A nanobody against an archaeal Sm domain

How do you grip a surface that mixes oily side chains, tyrosines, charges and exposed backbone? Covering the oily parts releases water, but any polar group buried along with them needs a new partner. That is the problem posed by our target, an Sm domain-containing protein from Sulfolobaceae. Nothing here has been tested at the bench: the structures and all effects on binding are model predictions.

The target is: MSDAKIVLENLLDKSILIIVRWDIRIKGTLKGFDNHLNVLLTDAEEIIDETKSRKLGTIVIRGDSITYIYAVE

The starting nanobody is: QVQLVESGGGSVQAGGSLRLSCAASGSISSFDLMGWYRQAPGKQRELVAAILSDGFALYADFVKGRFTISRDNAKNTVYLQMNSLKPEDTAVYYCKAQKGLVPRGGTLVDYWGQGTQVTVSS

Modelled complex:
Amino acid sequence: MSDAKIVLENLLDKSILIIVRWDIRIKGTLKGFDNHLNVLLTDAEEIIDETKSRKLGTIVIRGDSITYIYAVE
Amino acid sequence: QVQLVESGGGSVQAGGSLRLSCAASGSISSFDLMGWYRQAPGKQRELVAAILSDGFALYADFVKGRFTISRDNAKNTVYLQMNSLKPEDTAVYYCKAQKGLVPRGGTLVDYWGQGTQVTVSS
């Protein structure tokens, strides 16, 4: 099993920050993922700057659009 | 080998200011995210602020503009300027450095400091 899946298993139910293409930044709670590293986030929000965010709710992010994943909790 | 060393903690009266510093020893050009967490007695550790290598900063809601995170990439150092301190800010403050997961073959690596005590008295 790839190291990425092991990392994601350890991040279940934690807040993560995902950087997607074009430097879009999404924070949310990791609730699931699949073998293609598509990820399910709840309470997700796009972080625009220090004071501004946009609520996204429950979303799936395609694995092929993800540049980086950080643990923030 | 990487070690994180916090400094700048101490005791201060409510309304005061402190500046925390966290220097990484060792050569890590891949510190993507650095940040500050805190833990008060009997409470869970919580994010205070984090900053990416490009300067993008993220703050917990309780900060409310009172704290400012910054970093000096040449020195591998992150700072937390804490203003308008309240007794509720009393905690051990921990520095974290993280190399983020790159999907498709990447791994996630965390480094933590030992913590520095901040005490804010009424």

We number straight along each chain, without an antibody scheme. The nanobody's CDR3 lies against the target's helical A4, V7 and L8 and its strand around I69. CDR1 meets target Y70, and CDR2 reaches R25 and I47. Each candidate is compared with the parent sequence, the best design so far, and mutations are always in the binder.

1. We change Y to H at position 59 and G to W at 100. The pair is predicted to diminish binding sharply. Binder Y59 in CDR2 rests against target E50, while G100 in CDR3 only grazes target I69 and Y70. Tryptophan may be too bulky where glycine fits, but the model cannot place this candidate reliably, so that is an inference.

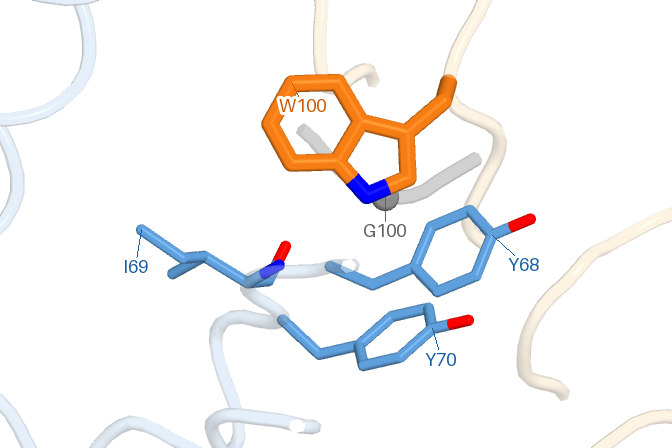
G to W at 100, overlaid on the parent pose near target Y68, I69 and Y70, with the old side chain gray, the new one orange and target residues blue. Throughout, dashed lines are the polar contacts of just the one model drawn; some don't hold up in repeat predictions, and the text doesn't count them.

2. Next come L to P at position 101, V to I at 102 and R to S at 104, together predicted to be severely damaging. Binder L101 nestles among target A4, V7, L8 and I69 and shares a backbone hydrogen bond with I69. V102 leans on target Y68, while R104 has no lasting partner. No dependable complex emerges, perhaps because proline lacks both leucine's reach and a backbone NH.

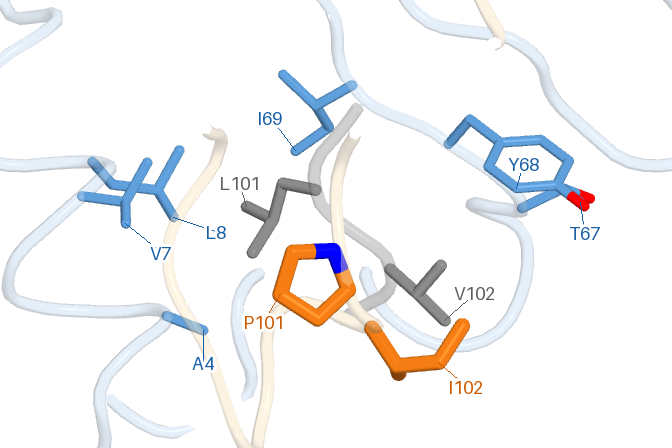
L to P at 101 and V to I at 102, overlaid on the parent pose by target A4, V7, L8, Y68 and I69.

3. Now take L to I at both positions 52 and 101. These are predicted to diminish binding greatly, leaving the docking uncertain. Binder L52 touches target Y70, and L101 sits between the target's helix and strand. Isoleucine is just as oily but branches nearer the backbone, so shape may matter at one or both sites.

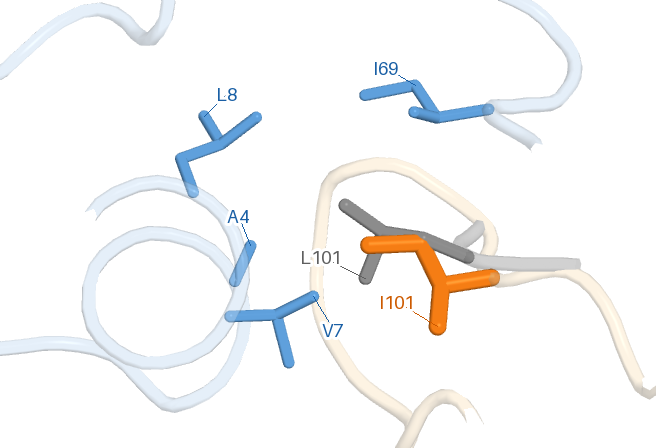
L to I at 101, with target A4, V7, L8 and I69.

4. This candidate carries L to V at position 52, Q to W at 98 and T to V at 107. The combination is predicted to be very damaging. Binder Q98 lies along target Y70 and A71 and hydrogen-bonds to the A71 backbone, a link tryptophan is unlikely to reproduce. Valine also shortens the side chain facing target Y70, while T107 only skims target V7. No new contacts can be trusted.

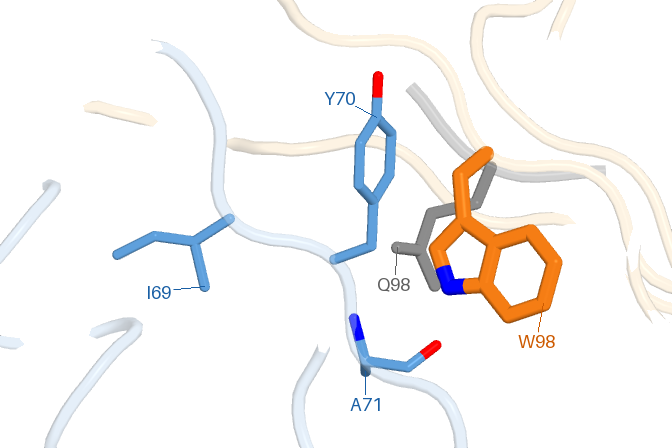
Q to W at 98, overlaid on the parent pose beside target I69, Y70 and A71.

5. With A to K at position 57, L to P at 101 and L to S at 108, binding is predicted to diminish steeply. Binder A57 hardly reaches target E50, but both leucines cover target V7. Replacing them plausibly strips the target helix of its nonpolar partners, although the candidate's orientation is unresolved.

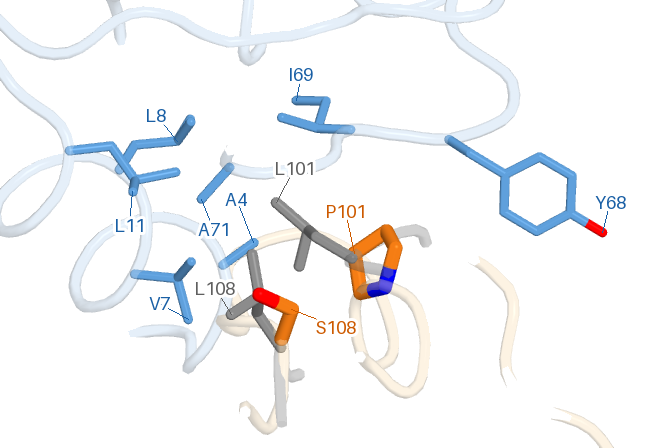
L to P at 101 and L to S at 108, overlaid on the parent pose near target A4, V7, L8, L11 and I69.

6. We try Y to W at position 59, V to E at 102 and L to M at 108. The set is predicted to boost binding and becomes the parent sequence. Binder E102 keeps valine's contact with target Y68 and adds a hydrogen bond to it. Flexible M108 reaches beyond target V7 to L11 and Y70, while W59 loosens its contact with target E50. The added bond and wider nonpolar cover could each help; we cannot separate them.

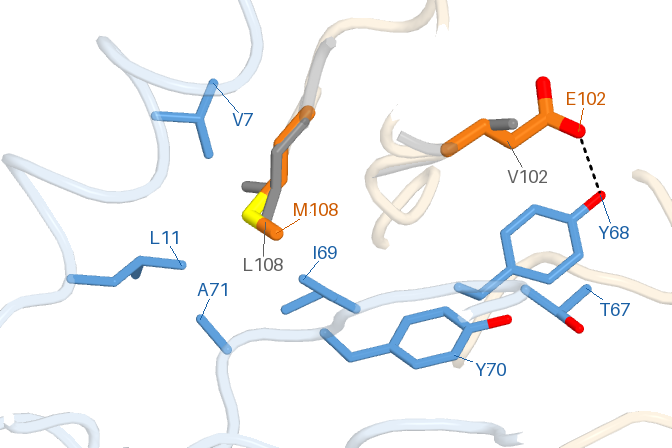
L to M at 108 and V to E at 102, with target V7, L11, Y68 and Y70.

7. In CDR2 we make F to Y at position 56 and L to G at 58, which are predicted to be highly damaging. In the parent, binder F56 covers target L17, R25 and I47, and L58 meets L17, I47 and V72. Glycine removes a side chain from this largely oily patch, and tyrosine brings a hydroxyl that may lack a partner. Either could explain why no credible arrangement is found.

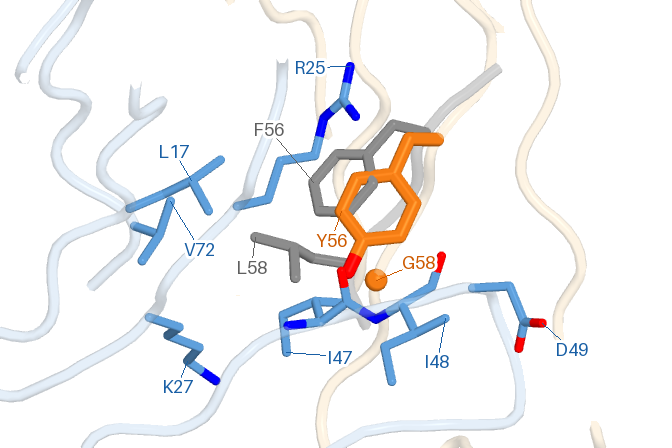
F to Y at 56 and L to G at 58, overlaid on the parent pose by target L17, R25, I47 and V72.

8. Consider E to L at position 102, P to E at 103 and T to H at 107. They are predicted to diminish binding substantially, and the placement becomes unreliable. Leucine cannot make binder E102's hydrogen bond to target Y68, and glutamate puts a charge where P103 meets nonpolar target I66. Binder T107 has no stable contact to lose.

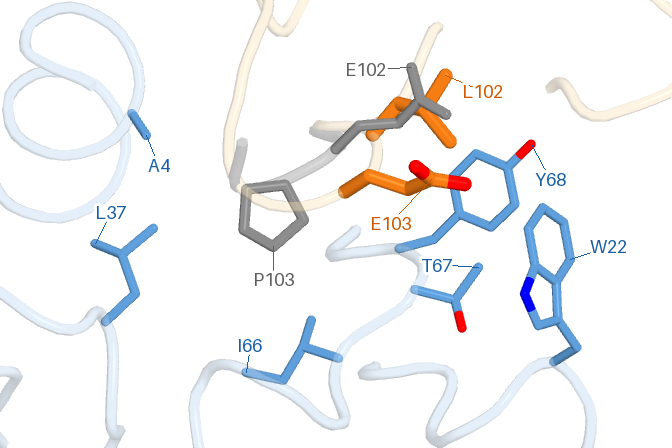
E to L at 102 and P to E at 103, with target L37, I66, T67 and Y68.

9. Here we pair L to W at position 52 with Q to V at 98. This is predicted to do heavy damage to binding. Binder L52 now only brushes target I19, R25 and Y70, but that need not mean there is room for tryptophan. Valine cannot supply Q98's side-chain hydrogen bond to the backbone of target A71. With the docking uncertain, both explanations stay tentative.

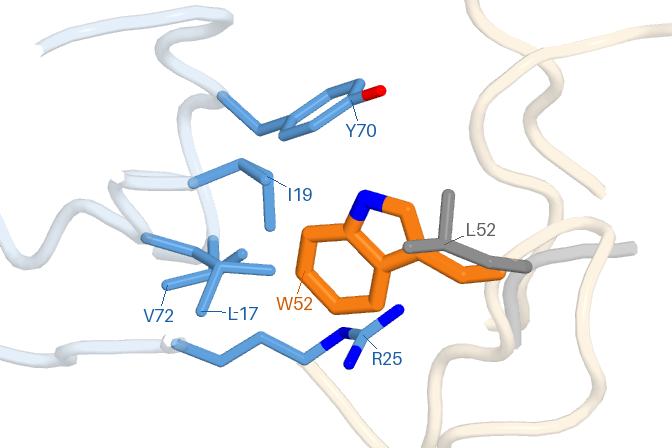
L to W at 52, overlaid on the parent pose among target I19, R25, Y70 and V72.

10. The mutations are W to Y at position 59, L to P at 101 and E to I at 102. Binding is predicted to diminish drastically, with no trustworthy complex. Tyrosine at 59, near target E50, worked in the starting model, so suspicion falls on CDR3. There, binder L101's grip around target I69 and E102's bond to target Y68 are both at stake.

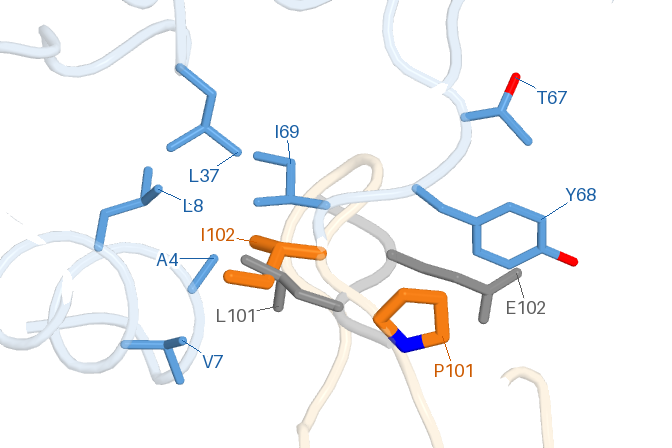
L to P at 101 and E to I at 102, with target V7, L8, Y68 and I69.

11. We combine F to M at positions 31 and 56 with G to E at 106. The trio is predicted to be deeply damaging. Binder F31 in CDR1 lies against target Y68, with a backbone hydrogen bond to Y70, and G106 passes close to target D3. Glutamate might repel that aspartate, and methionine may fit target L17, R25 and I47 less well than F56's flat ring. The model offers no firm geometry to decide.

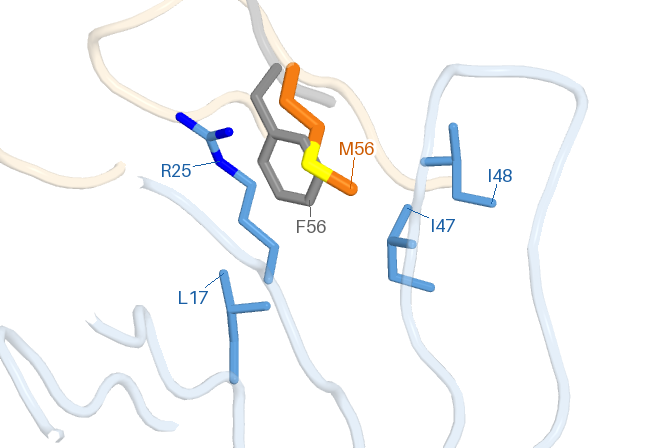
F to M at 56, overlaid on the parent pose against target L17, R25 and I47.

12. Then we make F to S at position 31 and G to A at 106. The pair is predicted to be advantageous and is carried forward as the parent sequence. Binder S31 keeps the contact with target Y68 and the backbone bond to Y70, and now hydrogen-bonds to Y68, while E102 gives up its own bond there. A106 makes no lasting contact. Serine may be the better partner for this tyrosine, though alanine could also steady the loop.

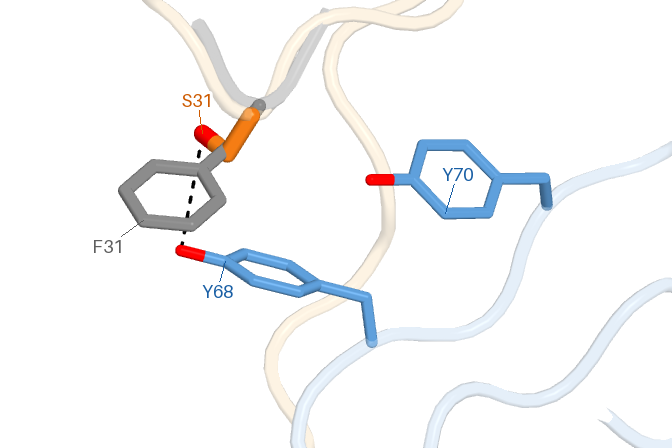
F to S at 31, with target Y68 and Y70.

13. For L to M at position 33, D to Q at 54 and P to G at 103, the predicted damage is large. Binder L33 touches target Y70, D54 forms a salt bridge with target R25, and P103 sits on target I66. Glutamine removes the charge, and glycine probably slackens CDR3, but no convincing complex remains to show which matters.

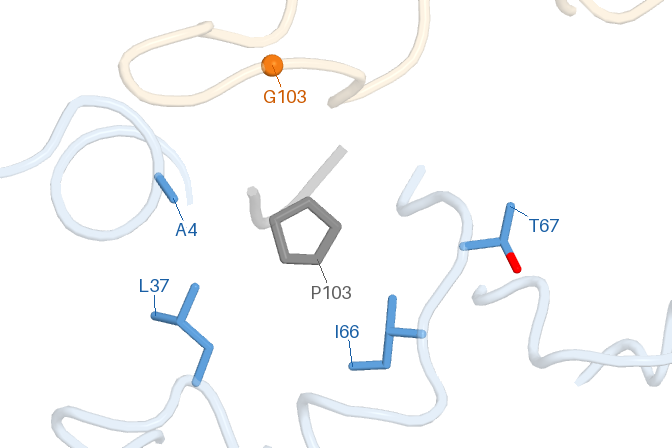
P to G at 103, overlaid on the parent pose near target A4, L37, I66 and T67.

14. This candidate has L to P at position 33, E to N at 102 and P to A at 103. These are predicted to diminish binding severely, leaving its position on the target in doubt. The parent residues touch target Y70, Y68 and I66, respectively. Adding a proline to CDR1 and taking one from CDR3 may reshape both loops.

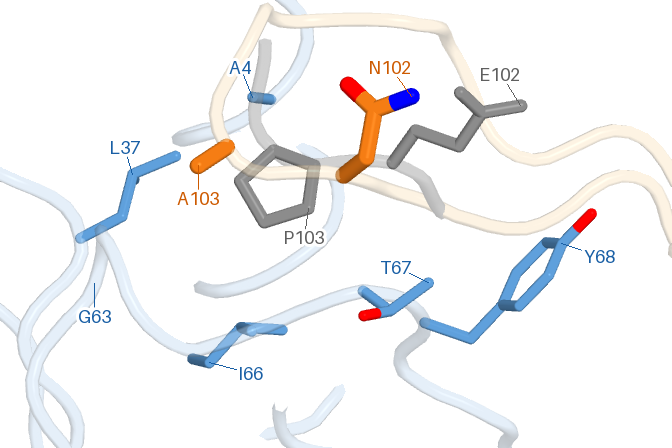
P to A at 103 and E to N at 102, with target L37, I66, T67 and Y68.

15. We introduce L to V at position 101 and P to F at 103, a pair predicted to be strongly damaging. The complex is still readable, and CDR3 has shifted. Binder V101 gives up leucine's hold on the helix and I69, merely skimming target T67 and Y68. F103 moves in among target A4, L8, L37, I66 and I69 and makes a backbone hydrogen bond with T67. Binder R104 gains a bond to the backbone of target G63, while S31 loses its bond to Y68. The new contacts apparently cannot replace the old arrangement.

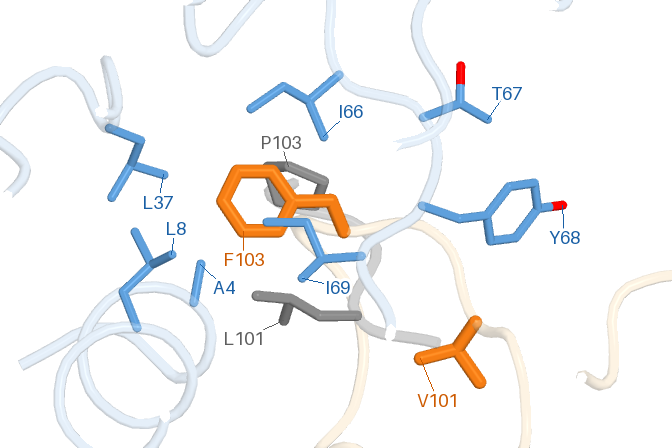
P to F at 103 and L to V at 101, with target A4, L8, L37, I66, T67 and I69.

16. We change S to A at position 31 and K to G at 96. Together they are predicted to diminish binding greatly. Binder A31 still touches target Y68 and bonds through its backbone to Y70, but without a hydroxyl it loses the hydrogen bond to Y68. Glycine drops K96's faint contact with target A71, and framework Y37 loses target E73. Serine's hydroxyl may matter, but so may lysine's support of the binder's own structure.

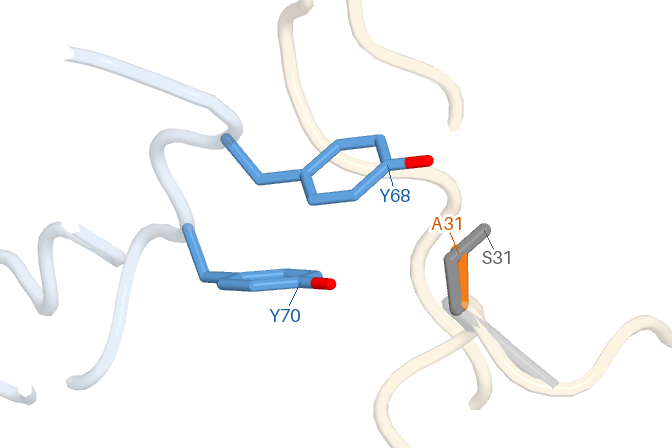
S to A at 31, with target Y68 and Y70.

The best design is candidate 12, carrying S31, W59, E102, A106 and M108. It is predicted to bind far better than the start, with a confidently modelled interface.

Its sequence is: QVQLVESGGGSVQAGGSLRLSCAASGSISSSDLMGWYRQAPGKQRELVAAILSDGFALWADFVKGRFTISRDNAKNTVYLQMNSLKPEDTAVYYCKAQKGLEPRGATMVDYWGQGTQVTVSS

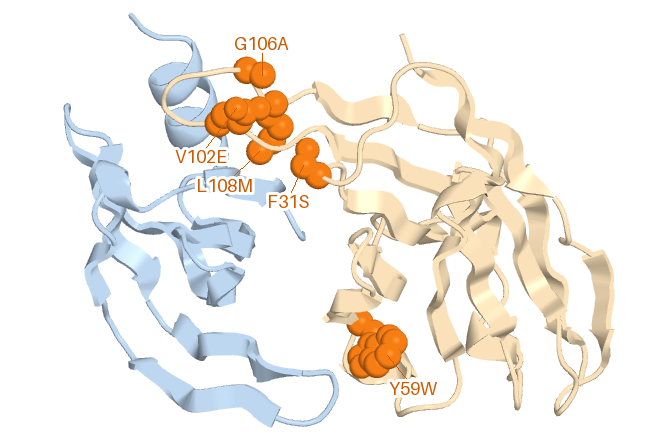
The whole final complex, with the target pale blue, the binder pale orange and side chains that differ from the start as orange spheres.

So what does this target want? Mutations always came in groups, so our lessons about single positions are inferences. The predictions favor leucine at binder position 101, wedged between the target's helix and I69 with its backbone hydrogen bond intact. Around it they favor proline at 103 on target I66, methionine at 108 over V7 and Y70, and glutamine at 98 bonding to the A71 backbone. Target Y68 appears to suit polar neighbors, with serine at 31 supplying the hydrogen bond and glutamate at 102 alongside.

Elsewhere, the favored design keeps leucines at 33 and 52 against target Y70, phenylalanine at 56 over L17, R25 and I47, leucine at 58 on V72, and aspartate at 54 paired with R25. At the rim, binder Y37, L47 and W59 meet target E73, V72 and E50, respectively.

The predictions argue against proline or beta-branched residues at 101, reshaping L52, replacing P103, and giving up the polar links from 31, 54 and 98. Even a new set of nonpolar contacts can be a poor trade when it displaces the leucine at the center of the site.